# Design review: an antibody Fv against YhcV

The starting design is an antibody Fv set against the strands, loops and one helix of YhcV, a CBS domain-containing protein from Anaeromyxobacter. All structures and binding effects here are computed predictions, not measurements.

Target sequence: MASIQNRVTRTVVALDDTASCAEAARLMTDRGIGSVGVRRGGTLAGLVTERDVVAAVARGIDPAKTPLAAVLRPDFPAVAPQATDAECAQLMRARRTRHLAVREGGAVVGVISMLDLVDLVVEEKQSDIEQLESYIRGGRAHQLSEPITTLFSHAANTAY

Starting design: VH: QVQLVQSGAEVKKPGASVKVSCKGSGYNFRFDYMHWVRQAPGQRLEWIGEIFPFFSSTRYNQKFKGRVTLTVDISASTAYMELSSLRSEDTAVYYCARLDEFMGGLDIWGQGTLVTVSS VL: DVVMTQSPLSLPVTPGEPASISCRSSQSLLNSMGTNLLNWYLQKPGQSPQLLIYGASNRASGVPDRFSGSGSGTDFTLKISRVEAEDVGVYYCMQAVQLPLTFGQGTKVEIK

This is the structural model for those sequences.
Amino acid sequence: MASIQNRVTRTVVALDDTASCAEAARLMTDRGIGSVGVRRGGTLAGLVTERDVVAAVARGIDPAKTPLAAVLRPDFPAVAPQATDAECAQLMRARRTRHLAVREGGAVVGVISMLDLVDLVVEEKQSDIEQLESYIRGGRAHQLSEPITTLFSHAANTAY
Amino acid sequence: QVQLVQSGAEVKKPGASVKVSCKGSGYNFRFDYMHWVRQAPGQRLEWIGEIFPFFSSTRYNQKFKGRVTLTVDISASTAYMELSSLRSEDTAVYYCARLDEFMGGLDIWGQGTLVTVSS
Amino acid sequence: DVVMTQSPLSLPVTPGEPASISCRSSQSLLNSMGTNLLNWYLQKPGQSPQLLIYGASNRASGVPDRFSGSGSGTDFTLKISRVEAEDVGVYYCMQAVQLPLTFGQGTKVEIK
């Protein structure tokens, strides 16, 4: 199972775009989550991350008086649920984000975090190690097409 | 402003291939899905497939059964749709379109490319 | 595939009168986020389709408020409160719940 399908958080905690950045920060802290959805007209309009709120405060906004509509970014990155952990890690690195939206059909249905991705990578590496150990104990030399450590190194090298 | 500008009309014979281009501007081409939709004369719109330029990953409508290939040239901000083994029923206007994943809708459309397949 | 069925397929109208178009889907368009993923598009003569309504009831940017969408699950309606000459063209519903994206047959609205 190389895909992120089973790690997608499909219950996205969301606020109206009129909610303040302070309310979003409180919700993220209270729920132990790094992002919240933002609704406009009853429809999910985007995501706002901890990093987005921190950046806005650094620019001098008052988080108690600044609505989420004012800090919502266009082009929040999204992937299909068939995306692999490696593909998601590449996109998170390229977009300098710890979260991706997940799209099914034409619309976002959930989110995946870097922590979810790390868990998936660890599970895959453990499974690969078990398969490789079983093959080696069978006494057969095998040509691996891709070293396990190379795959894990790409995921672990995501810049923060 | 976001724009999608397509290549010009094509006339082809049955059995040939056609490659339609779609140049995107005013947005970050490599990180948005590109969709392709066609409309035969007097018929409903029909989704062909999508491509995510950053991964070059594609999904296709099974109706086209391996006859369609979507590609991109990121440096040129251009997507391509190639349809092979053309039949007369492939005569249609072919559109590229951008999907907004939060609206769940095709919010920006190219101008369309007429492909005519006749003997 | 989700089958989308529109009615009527042809709708001659008198300017200033209301118009109503129905769309039914073969399965529910309500997603896990509580959104009905039904869009309405208008294709004016000689033009590309343009998005009118998304999420069953939300007007796209620049769309006049005489257009309204309603419905849930499998039954959806587009209403034009007072038809204007510029509203002529073919109206399509589309589902965005799953791939392939699928469209209705279209409803041709024209001035009689």

H: and L: mark the binder's heavy and light chains, numbered sequentially along each; unprefixed residues are the target's. The template is the best design so far.

H:Phe31, H:Phe52, H:Phe54 and H:Phe55 gather around Leu91 on the helix. H:Phe102 lies against the Leu44–Leu47 strand, H:Glu50 forms a salt bridge with Arg103, and CDR-L3 meets the Gly105–Gly106 loop.

## H:Aspartate 32 to histidine

My guess from the modelling is that H:aspartate 32 to histidine strengthens binding. In CDR-H1, the aspartate has no steady partner, whereas histidine rests against Asp75. Removing a negative charge near an acidic residue plausibly helps. H:Leu99 also gains contact with Arg103. This design becomes the template.

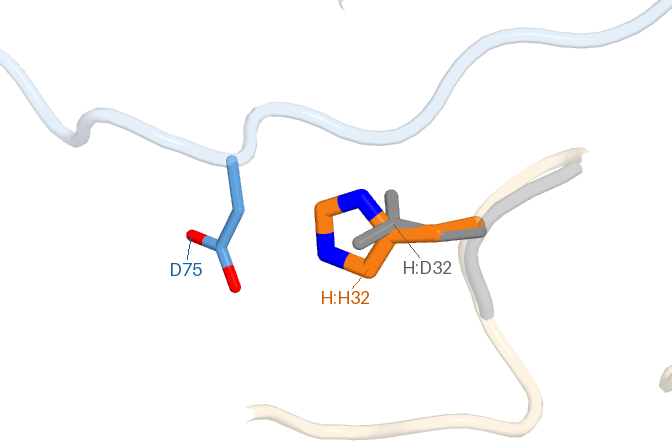
H:Aspartate 32 to histidine beside Asp75, with the old side chain gray, the new one orange and target residues blue. The close-ups each come from a single predicted structure, whose polar contacts are dashed; the discussion ignores those that don't recur across predictions.

## L:Serine 32 to isoleucine

After L:serine 32 to isoleucine, the modelled interface is about as stable as before. This CDR-L1 position trades a glancing contact with Val109 for packing against Arg10, and H:Arg59 is no longer close to the like charge of Arg103. These shifts bring no evident net gain, so the template stays.

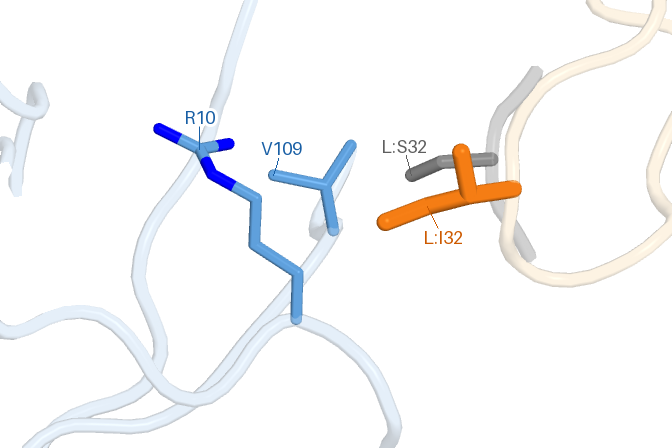
L:Serine 32 to isoleucine, with target Arg10 and Val109.

## H:Tyrosine 33 to tryptophan

For H:tyrosine 33 to tryptophan, predicted affinity goes up. Both CDR-H1 rings lie against Val79 and Arg103. Tyrosine hydrogen-bonds to the Ala80 backbone, while tryptophan bonds to the Ala78 backbone and packs against Ala80. The larger indole may cover this loop better while still supplying a hydrogen bond. The mutation is carried forward.

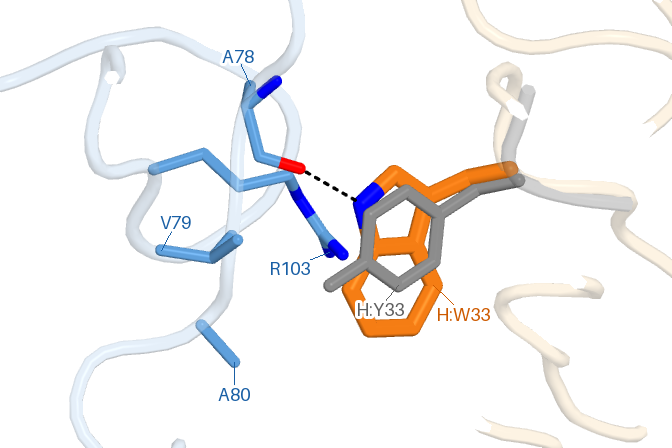
H:Tyrosine 33 to tryptophan, with target Ala78, Val79, Ala80 and Arg103.

## L:Alanine 96 to asparagine

I'd call L:alanine 96 to asparagine a heavy loser for predicted binding. The CDR-L3 alanine makes a backbone-to-backbone hydrogen bond with Gly106, and the new design cannot be placed reliably on the target. Such a close approach may leave no room for a larger, polar side chain. Alanine stays.

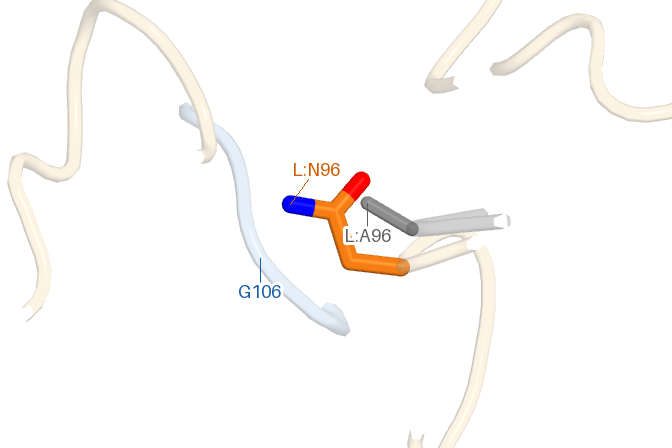
L:Alanine 96 to asparagine, with target Gly106.

## L:Leucine 99 to glycine

I expect L:leucine 99 to glycine to weaken binding greatly. The leucine, also in CDR-L3, sits against Gly105, and without it the binding geometry is uncertain. Glycine removes that packing surface and may loosen the binder's loop. The template keeps leucine.

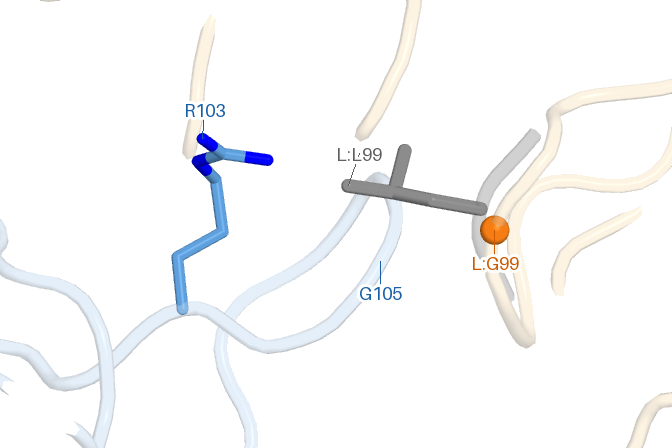
L:Leucine 99 to glycine, with target Arg103 and Gly105.

## H:Phenylalanine 52 to tyrosine and H:glutamate 101 to serine

After H:phenylalanine 52 to tyrosine and H:glutamate 101 to serine, the modelled interface is plausibly more stable. In CDR-H2, tyrosine preserves the ring contact with Leu91. In CDR-H3, serine gives up glutamate's contact with Ala78 but retains the backbone hydrogen bond with Val108. The contacts do not explain the gain, and neither mutation can be credited alone. Both enter the template.

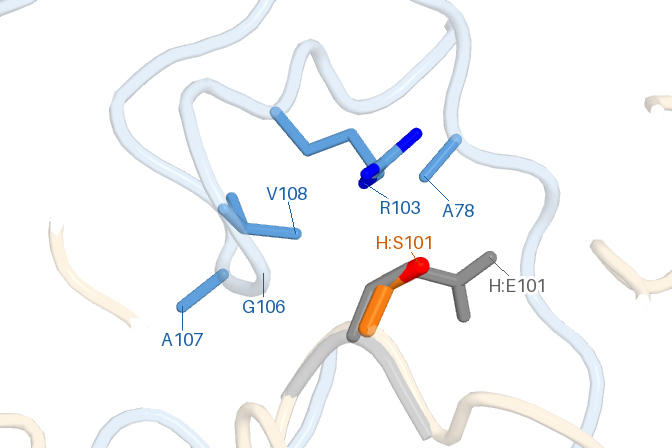
H:Glutamate 101 to serine, with target Ala78, Arg103, Gly106, Ala107 and Val108.

## H:Glutamate 50 to aspartate

For H:glutamate 50 to aspartate, predicted affinity goes sharply down. The CDR-H2 glutamate forms the salt bridge with Arg103, while the aspartate design has no dependable placement. The charge is the same but the side chain is one carbon shorter, suggesting that reach matters. Glutamate stays.

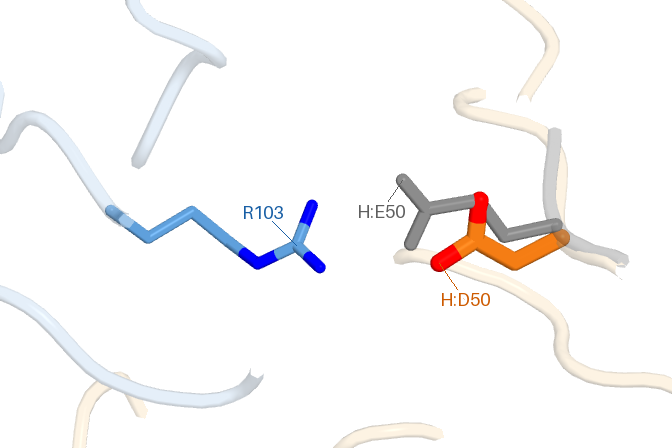
H:Glutamate 50 to aspartate, laid onto the template's pose, with target Arg103.

## H:Tryptophan 33 to tyrosine and L:tyrosine 54 to valine

I'd call H:tryptophan 33 to tyrosine with L:tyrosine 54 to valine a major loss for predicted binding. In the template, tryptophan engages Ala78–Ala80 and Arg103, and the framework residue L:Tyr54 grazes Thr43. The new contacts are too uncertain to read. Undoing the tryptophan gain probably costs something, but earlier designs accommodate H:Tyr33, so valine may contribute too. Neither mutation is kept.

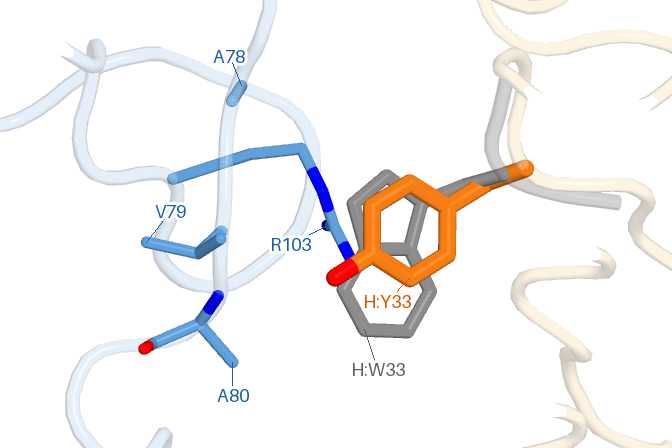
H:Tryptophan 33 to tyrosine, with target Ala78, Val79, Ala80 and Arg103.

## H:Arginine 59 to glutamine

My guess from the prediction is that H:arginine 59 to glutamine leaves binding about unchanged. The CDR-H2 arginine hydrogen-bonds to Gln82 but sits near the positive Arg103; glutamine only brushes Gln82. Losing the bond and relieving the repulsion may cancel out. The template keeps arginine.

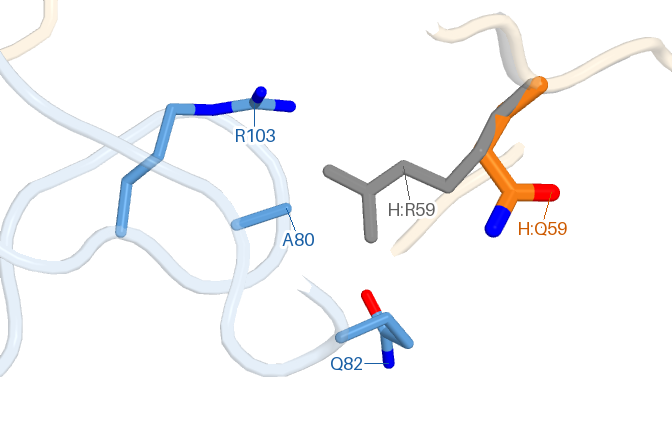
H:Arginine 59 to glutamine, with target Ala80, Gln82 and Arg103.

## L:Asparagine 31 to threonine

The computed interface after L:asparagine 31 to threonine is plausibly as stable as before. This CDR-L1 asparagine just reaches Val108 and Val109, and threonine makes no lasting contact. Those faint contacts seem to contribute little. The template is unchanged.

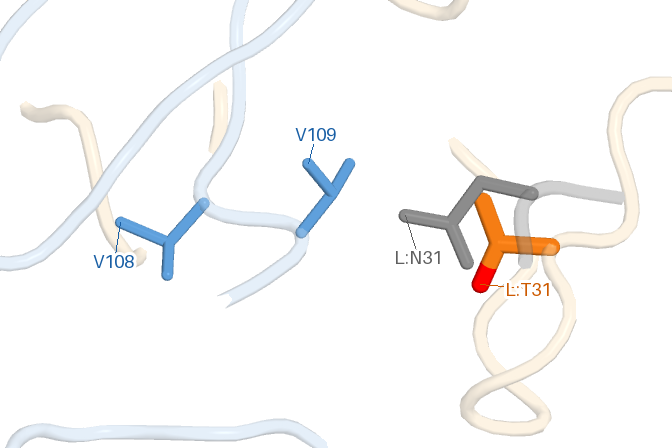
L:Asparagine 31 to threonine, with target Val108 and Val109.

## H:Phenylalanine 102 to lysine and L:glutamine 98 to phenylalanine

With H:phenylalanine 102 to lysine and L:glutamine 98 to phenylalanine, predicted affinity falls steeply. The template's CDR-H3 ring nestles among Leu44, Ala45, Gly46, Leu47, Phe76, Ala101 and Val108, whereas the CDR-L3 glutamine only skims Gly105. No trustworthy arrangement emerges for the new design. A charge in that hydrophobic patch is the likelier cause, though neither mutation is tested alone. Both are dropped.

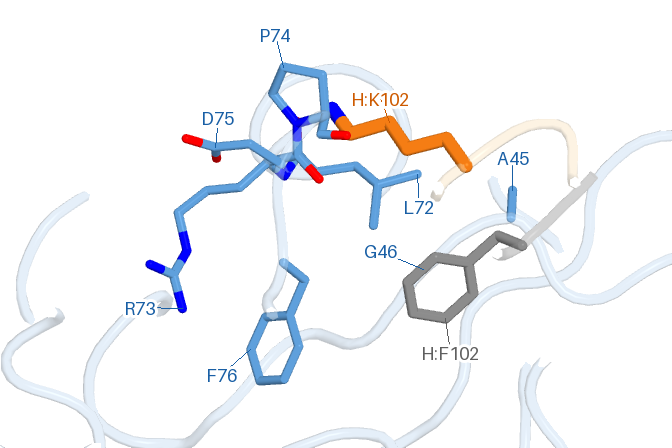
H:Phenylalanine 102 to lysine, laid onto the template's pose, with target Ala45, Gly46 and Leu72 through Phe76.

## L:Valine 97 to tyrosine

I'd call L:valine 97 to tyrosine neutral for predicted binding. Either residue at this CDR-L3 position has only marginal contact with Glu104 and Gly105, so the ring apparently finds no extra surface to cover. Valine stays.

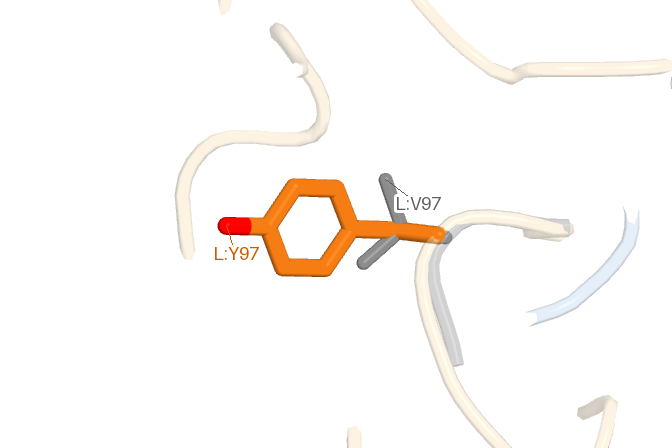
L:Valine 97 to tyrosine, with no target residue close enough to be drawn.

## L:Asparagine 31 to serine

I expect L:asparagine 31 to serine to leave binding much as it is. Like threonine, serine loses the light touch on Val108 and Val109, which again suggests that this position carries little of the interface. The template keeps asparagine.

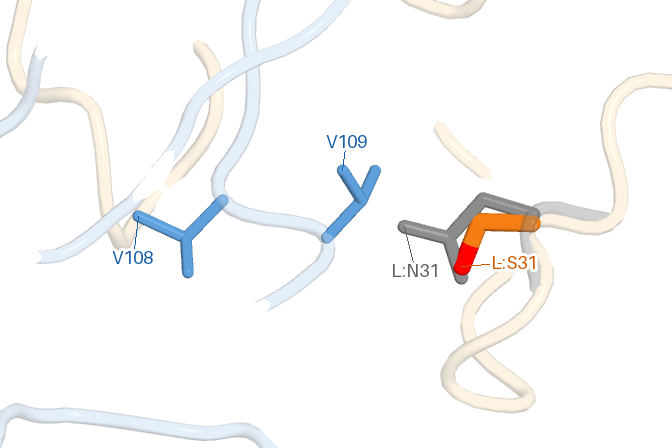
L:Asparagine 31 to serine, with target Val108 and Val109.

## L:Asparagine 58 to histidine

After L:asparagine 58 to histidine, the modelled interface looks about equally stable. In the current template, this CDR-L2 asparagine rests against Gly41 and hydrogen-bonds to its backbone. Histidine instead packs and bonds with Thr43, seemingly an even exchange. The mutation is not carried forward.

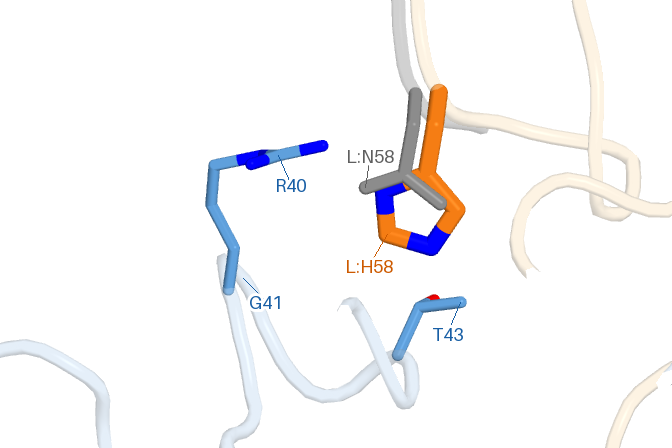
L:Asparagine 58 to histidine, with target Arg40, Gly41 and Thr43.

## The resulting design and what YhcV wants

The best design combines H:aspartate 32 to histidine, H:tyrosine 33 to tryptophan, H:phenylalanine 52 to tyrosine and H:glutamate 101 to serine. It is predicted to bind far better than the start, with a confidently modelled interface.

Final design: VH: QVQLVQSGAEVKKPGASVKVSCKGSGYNFRFHWMHWVRQAPGQRLEWIGEIYPFFSSTRYNQKFKGRVTLTVDISASTAYMELSSLRSEDTAVYYCARLDSFMGGLDIWGQGTLVTVSS VL: DVVMTQSPLSLPVTPGEPASISCRSSQSLLNSMGTNLLNWYLQKPGQSPQLLIYGASNRASGVPDRFSGSGSGTDFTLKISRVEAEDVGVYYCMQAVQLPLTFGQGTKVEIK

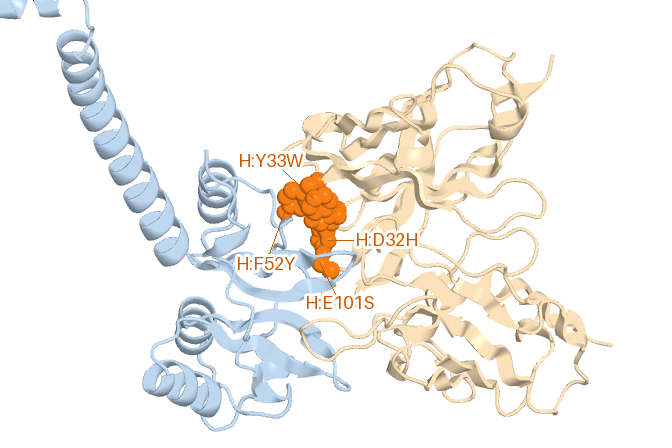
The whole final complex, with the target pale blue, the binder pale orange and side chains that differ from the start as orange spheres.

The predictions favor aromatic coverage of the target's hydrophobic surfaces: H:Phe102 by Leu44–Leu47 and Phe76, H:Trp33 on Ala78–Ala80, and H:Phe31, H:Tyr52, H:Phe54 and H:Phe55 around Leu91. They also favor the long acidic side chain of H:Glu50 opposite Arg103, and H:His32 over an aspartate beside Asp75. H:Ser101 preserves the backbone bond to Val108, though its benefit is seen only together with H:Tyr52. At the Gly105–Gly106 loop, they prefer the small L:Ala96 and the hydrophobic L:Leu99.

The predictions argue against shortening H:Glu50, putting asparagine in place of L:Ala96 or stripping the side chain from L:Leu99. Paired mutations also warn, less specifically, against a charge in place of H:Phe102 and against losing H:Trp33 and L:Tyr54 together. The substitutions tried at H:Arg59, L:Asn31, L:Ser32, L:Asn58 and L:Val97 appear tolerated but offer no predicted gain.